Tuning a nanobody against an ABM domain protein

The starting design was a nanobody modelled against one face of an ABM domain-containing protein from a Deltaproteobacteria bacterium. Nothing here was measured: the structures and outcomes alike came from structure prediction.

Target: MSVKVAILAMVIGAVPAAPRSGGTTARIARVWNGQVSSARADEYERYLYDNGIKALRRTRGNLGAQMFRRAAGERAYFVVISYWPSEESIRAWAGENLTKTRMLPRDPEFLIDPETEVKHYVIAADER

Starting binder: EVQLVESGGGLVQAGGSLRLSCVASGITLGDNLMAWYRQPPGNERDWVATIDGDIIIYADSVKGRFTVSRDNAKNTLYLQMNSLEPEDTATYYCWDAYENIWGQGTLVTVSS

Here is the predicted structure of the unmutated complex.
């Protein structure tokens, strides 16, 4: 028994460790949509990067942010996806009402028909 | 009901001063991101200034002449306007970013 236990313990101890859990993993995506005049799209992109993306990345709990842009006639459409470990962690960005849009300093100058609510998604698959 | 109500507008000669107030009800302003905008007659709404916590930024056209302040005990945002010019004639609005709400505005007319 002692030899089997010692061997089994050594074999168990030699089994490769499971991947460490404890790194911060994004589990929630917050997906914001907006639209602006095409004439102001380049200006808005710079503004959204400086005031939105940079601010998101400095927010406690944020794991990443992406900005997407699509032109369609007289409108430019923007999507910002921000990544978080939990829906509750979004409170550091959005405040008490987690799905409320966080307006940026000059958003009323640019945004056409801005969203009032922002949808959150569980990241069901992540092949990066 | 959440409301913002501006006051303090009026007629003033060029070079004069006015102080606008924006009183909030149904919401506590705290350190909310807020802004002043103005709409000149027949024109679109223009950004004037933003306050975000303790950080205040101004449009170039008003920098040095206008000052934003906040009194949380009175739940009020202020815009002190000095050295007024005829080009400052507009309806002035306050805006709260958290609720995305506007006041009804207060008219400022600057005569030459």

Numbering runs sequentially along each chain, without an antibody scheme. The binder's L33 in CDR1 lay against target P105, while framework W47 met target R106, and framework Y37 and W102 met P108. In CDR3, W95 touched target M103 and P108, A97 and N100 rested on M103, and E99 formed a salt bridge with target K100. Each design was built on, and compared with, the best so far, the incumbent.

The L33Y/T50V variant's predicted affinity fell sharply. Binder L33 had leaned on target P105, which T50 in CDR2 only grazed, and the variant could not be placed reliably. Tyrosine adds bulk and valine removes a hydroxyl, but their effects could not be separated.

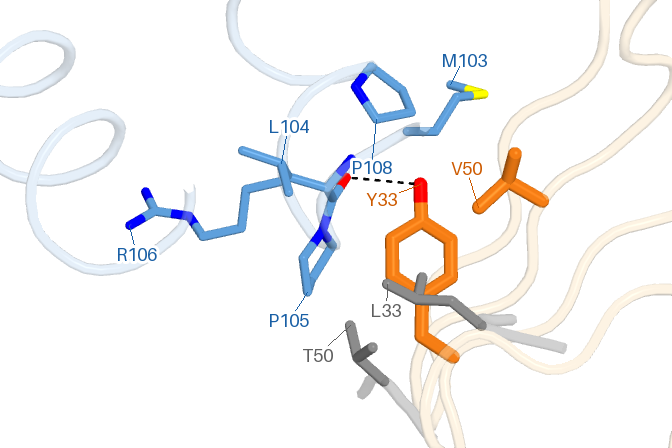
L33Y/T50V near target M103, P105 and P108, with old side chains gray, new ones orange and target residues blue. In every panel, a dashed line is a polar contact in that particular model; the description keeps to bonds found in a majority of the models.

D52W/N100G was evaluated next, and the predicted effect on binding was strongly favorable. In CDR2, D52 had made no lasting contact, whereas tryptophan lay against target P105, a natural pairing of aromatic and proline rings. G100 gave up asparagine's contact with target M103 and just brushed T116. Binder A97 also left M103, while the backbone of Y98 gained a hydrogen bond to target K100. Neither edit could take sole credit, and both went into the new incumbent.

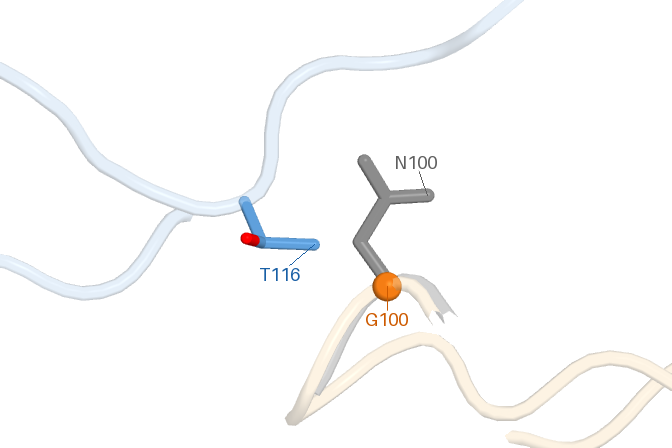
N100G near target T116, with the old binder overlaid on the new pose.

The binder with G100F was predicted to underperform the incumbent badly. Where glycine had skimmed target T116, phenylalanine pressed against T101, M103, E115 and T116. The binder shifted, and its L33, W95 and Y98 lost their packing against target P108, P114 and K100, respectively. The ring seemed to find room only by displacing the rest of the interface.

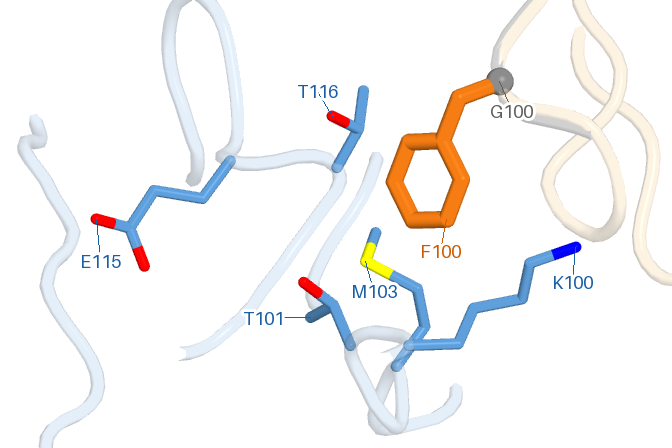
G100F among target K100, T101, M103, E115 and T116, with the old binder overlaid on the new pose.

For L33W, the prediction amounted to a major setback. In the incumbent, this leucine sat against target M103 and P108, and with tryptophan no dependable pose emerged. The indole was probably too large for that space.

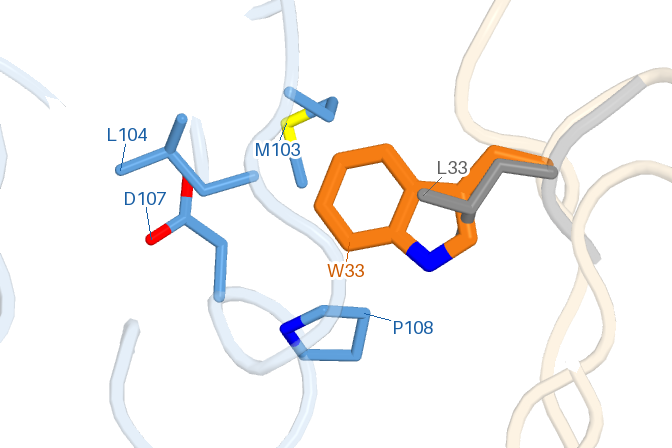
L33W overlaid on the earlier pose, near target M103, L104, D107 and P108.

At a glance, T50R/E99D seemed to hurt modelled binding severely. Binder T50 had lightly touched target P105 and P108, E99 had paired with K100, and the variant had no trustworthy placement. Arginine brings a long, charged chain to a nonpolar patch, while aspartate keeps the acid but shortens its reach. Either could have been responsible.

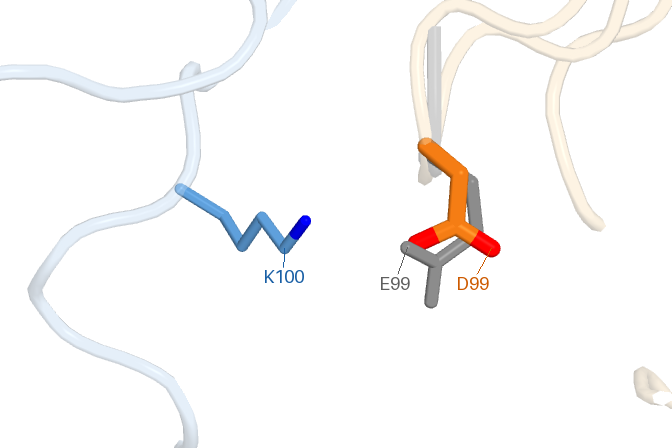
E99D overlaid on the earlier pose, beside target K100.

After I57L, the binder was expected to gain affinity over the incumbent. This CDR2 residue kept its contact with target P105 and now reached R106 too. Binder W52 picked up target L104, and A97 returned to M103. Leucine is the same size as isoleucine but branches farther from the backbone, which may have suited this surface better. I57L was carried forward.

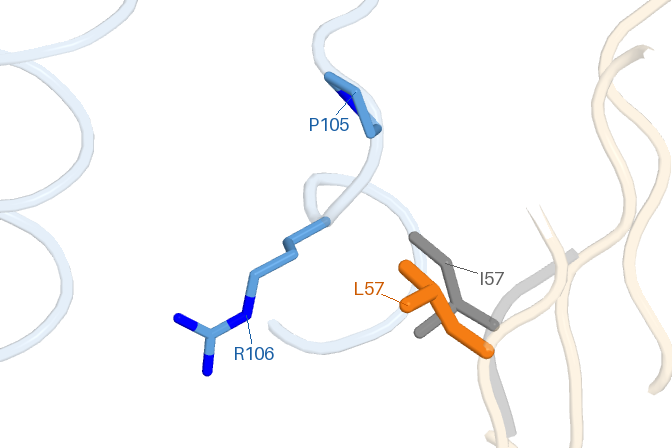
I57L beside target P105 and R106.

The E99P variant's computed affinity dropped steeply. The salt bridge to target K100 disappeared, leaving proline only a glancing contact with T116. The backbone hydrogen bond from binder Y98 to K100 went too, as did A97's contact with M103. Besides removing the charge, proline probably constrained CDR3 in an unhelpful shape.

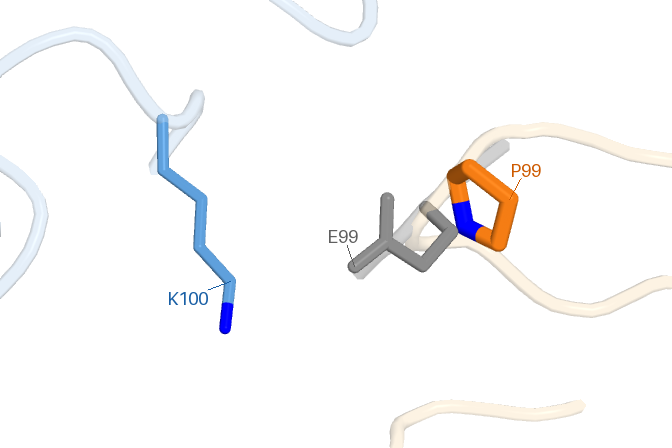
E99P beside target K100.

When G100D was assessed, the computed call was strongly unfavorable. Glycine had sat at the edge of target T116, and aspartate left the binding mode uncertain. Repulsion from nearby target E115 was possible, but given the phenylalanine result, a simpler inference was that this position needed glycine's small size or backbone freedom.

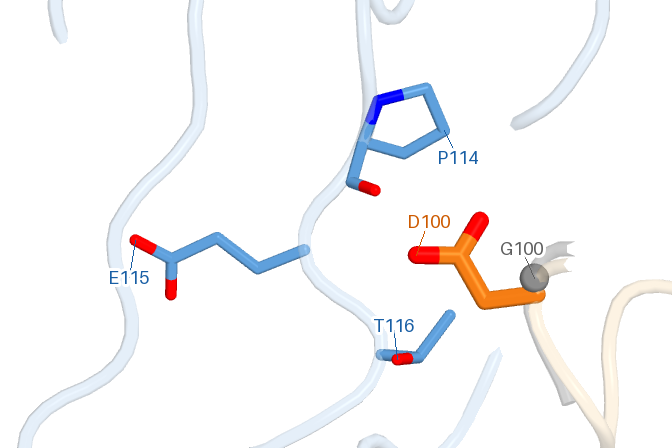
G100D overlaid on the earlier pose, near target P114, E115 and T116.

The binder with L33S fell far behind the incumbent in predicted binding. Leucine had covered target M103 and P108, and the serine variant found no convincing pose. A small polar side chain presumably left that hydrophobic surface poorly filled, so shrinking this position fared no better than enlarging it.

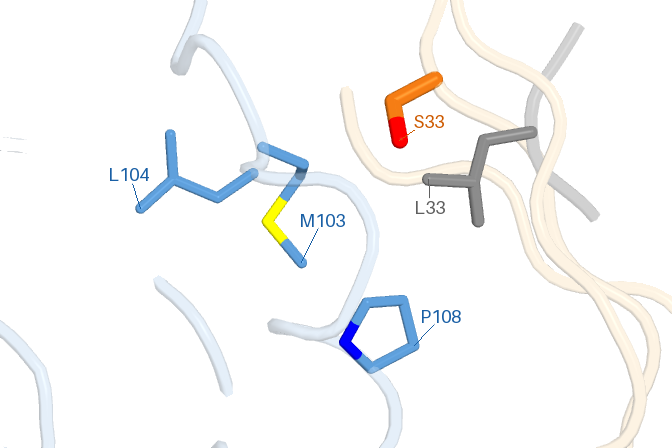
L33S near target M103, L104 and P108.

The modelled verdict on L33I/W52Y was a large setback. Isoleucine at binder position 33 kept target M103 but traded P108 for L104. At position 52, tryptophan had spanned target M103, L104 and P105, while tyrosine met only P105. This design alone could not show which change mattered.

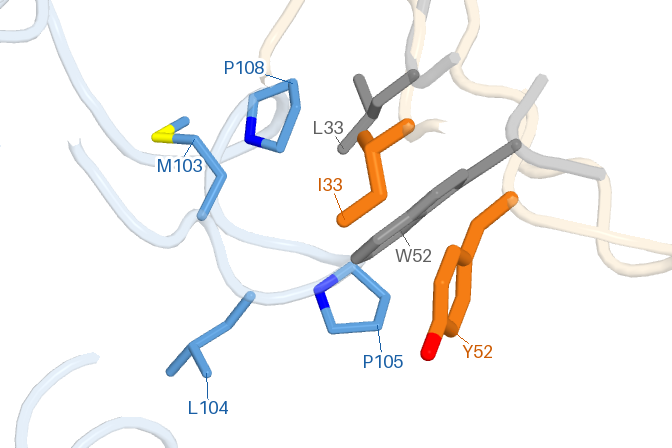
L33I/W52Y near target M103, L104, P105 and P108.

W52Y by itself appeared to help predicted binding. Tyrosine again kept only target P105, and binder Y37 and A97 lost their packing on P108 and M103. Those losses did not explain the gain, though a smaller ring may have sat more comfortably on the proline. The result also pointed to L33I as the liability in the preceding pair. W52Y joined the incumbent.

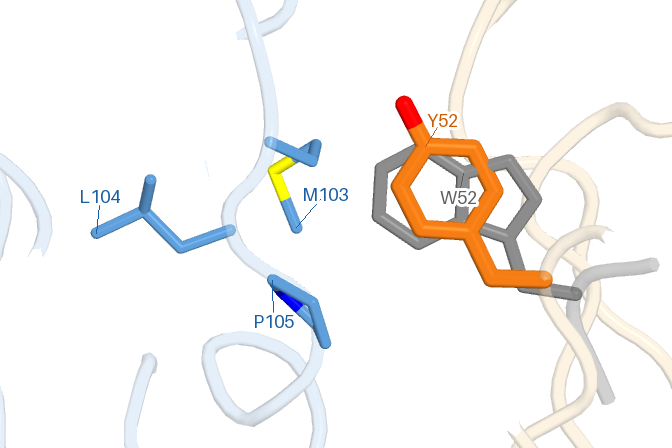
W52Y beside target M103, L104 and P105.

With L33M/Y98S, the binder was expected to lose affinity. Leucine now rested on target P108 alone, whereas methionine spread across M103, P105 and P108. Serine in CDR3 preserved the backbone hydrogen bond to target K100 but lost tyrosine's packing against that lysine. Binder Y37 regained P108, and I55 in CDR2 came off P105.

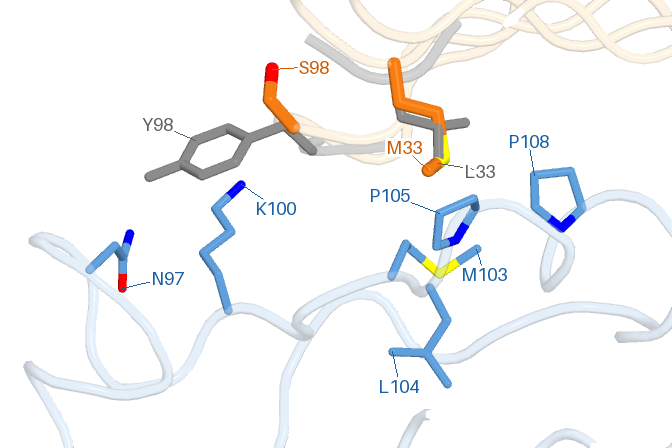
L33M/Y98S near target N97, K100, M103, P105 and P108.

With L33M alone, predicted affinity also decreased. Methionine again reached target M103, P105 and P108, and binder Y37 again met P108, so the wider contact did not account for the outcome. Perhaps the flexible chain fitted less precisely than leucine. Since this edit was harmful by itself, the preceding design said little about Y98S.

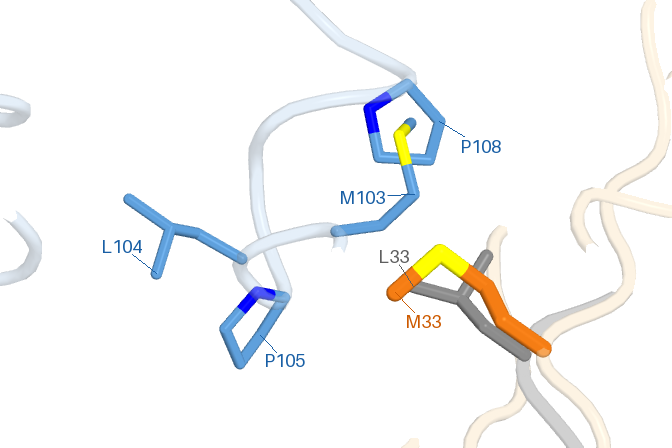
L33M beside target M103, L104, P105 and P108.

L33I/A35M was judged strongly unfavorable for modelled binding. Both CDR1 residues had faced target P108, leucine closely and alanine marginally, and the variant could not be positioned with confidence. Isoleucine was already suspect, and methionine may have added crowding, although A35M was not tested alone.

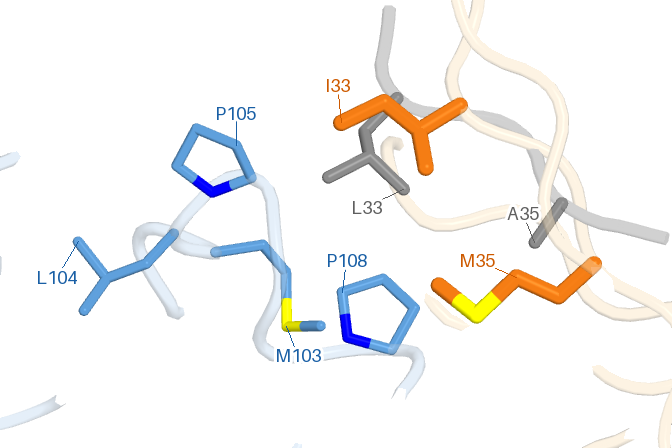
L33I/A35M near target M103, L104, P105 and P108.

The binder with L33K/Y52V was computed to trail the incumbent by a wide margin. The original side chains had rested on target P108 and P105, respectively, and no reliable complex remained. Lysine put a charge at a hydrophobic contact and valine removed the aromatic face, so both were plausible causes.

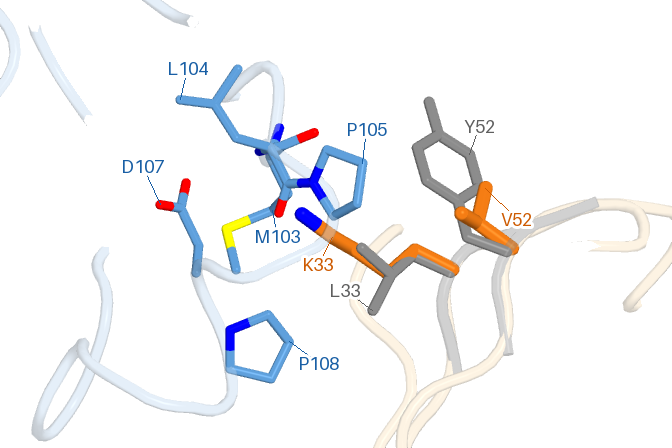
L33K/Y52V overlaid on the earlier pose, near target M103, P105, D107 and P108.

In summary, E99S was a predicted setback. Serine could not keep the salt bridge to target K100 and merely brushed T116. Binder L33 and A97 gained contact with target M103, apparently without making up the loss. Together with E99P, this suggested that the charge pair itself was valuable.

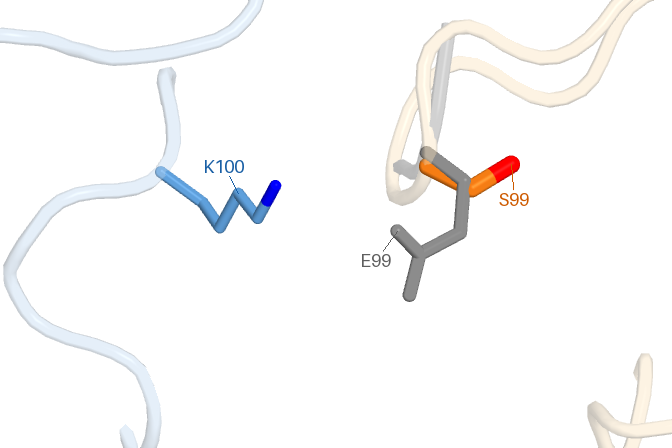
E99S beside target K100.

A first look at L57V/E99N suggested serious harm to predicted binding. Binder L57 had lain along target P105 and R106, E99 had held K100, and the variant's placement was unreliable. Valine shortens the hydrophobic reach and asparagine removes the negative charge, so separate anchors may have weakened together.

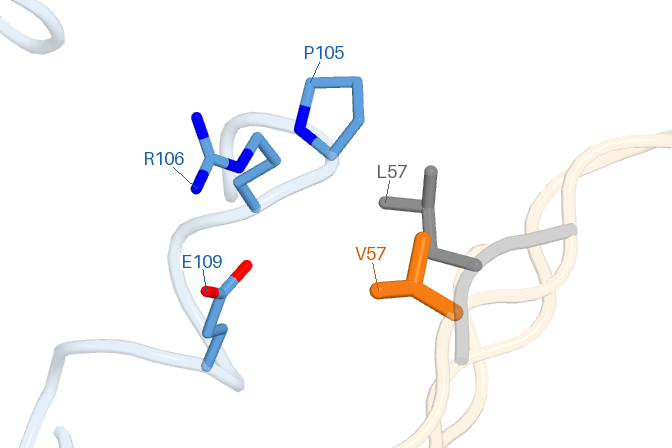
L57V near target P105, R106 and E109.

After Y98N, a loss of affinity was expected. Tyrosine had supplied both side-chain packing and a backbone hydrogen bond to target K100, whereas asparagine made only faint contact. Binder L57 left target P105, while A97 gained M103 and framework E44 formed a salt bridge with target R75. The ring had probably helped steady CDR3 by lying along the lysine's aliphatic stem.

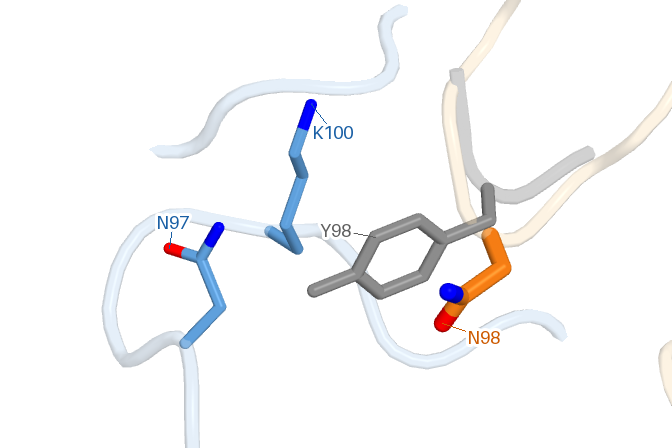
Y98N beside target N97 and K100.

The A97K/Y98I variant's predicted affinity decreased greatly. Binder A97 had sat lightly against target M103 and T116, next to Y98's hold on K100, and the variant yielded no credible pose. A lysine might crowd that spot or repel K100, and isoleucine lacks tyrosine's flat ring, but neither edit was isolated.

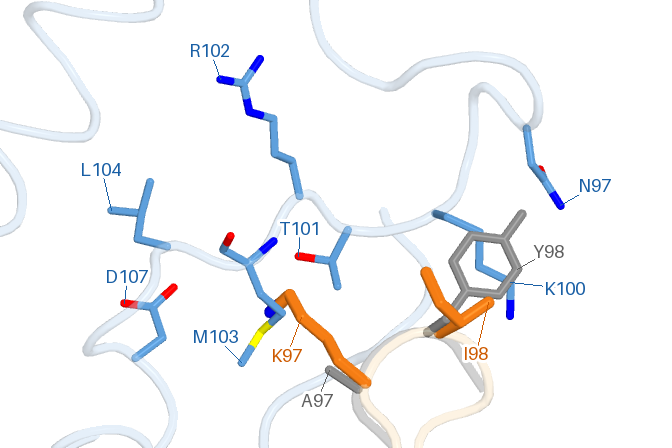
A97K/Y98I overlaid on the earlier pose, near target N97, K100, R102 and M103.

The best design overall carried D52Y/I57L/N100G. Its interface was modelled with confidence, and it was predicted to bind far better than the starting design.

Final binder: EVQLVESGGGLVQAGGSLRLSCVASGITLGDNLMAWYRQPPGNERDWVATIYGDIILYADSVKGRFTVSRDNAKNTLYLQMNSLEPEDTATYYCWDAYEGIWGQGTLVTVSS

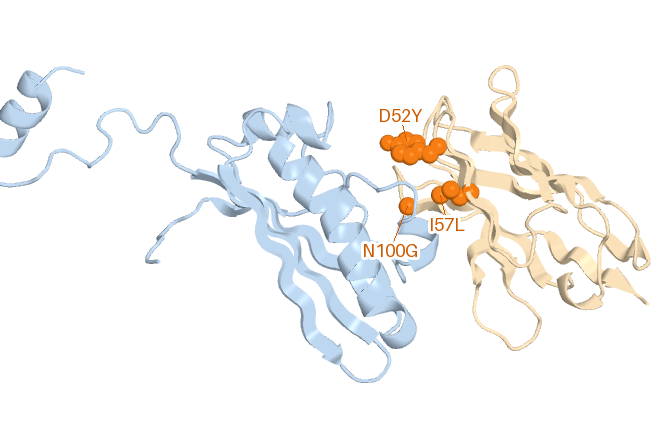
The whole final complex, with the target pale blue, the binder pale orange and side chains that differ from the start as orange spheres.

For this target, the predictions favored well-fitted hydrophobic coverage of P105 and P108, plus a charged anchor at K100. Binder Y52, I55 and L57 gathered around P105, with L57 extending to R106. Tyrosine was preferred over tryptophan at 52, and leucine over isoleucine at 57. Target P108 was held by binder L33, by W47, which also met E109, and by W95, which also met M103 and P114, while Y37 hydrogen-bonded to its backbone. At target K100, the favored arrangement was binder E99 for the salt bridge and aromatic Y98 for packing and a backbone hydrogen bond, with glycine at binder position 100.

The predictions argued against replacing binder L33, since every design that did so lost ground, even with similar hydrophobic residues. They also disfavored bulk or negative charge at binder position 100 and removal of the acid at 99. Extra contacts were a poor guide by themselves: G100F and L33M each touched more of the target, yet both were predicted to bind worse.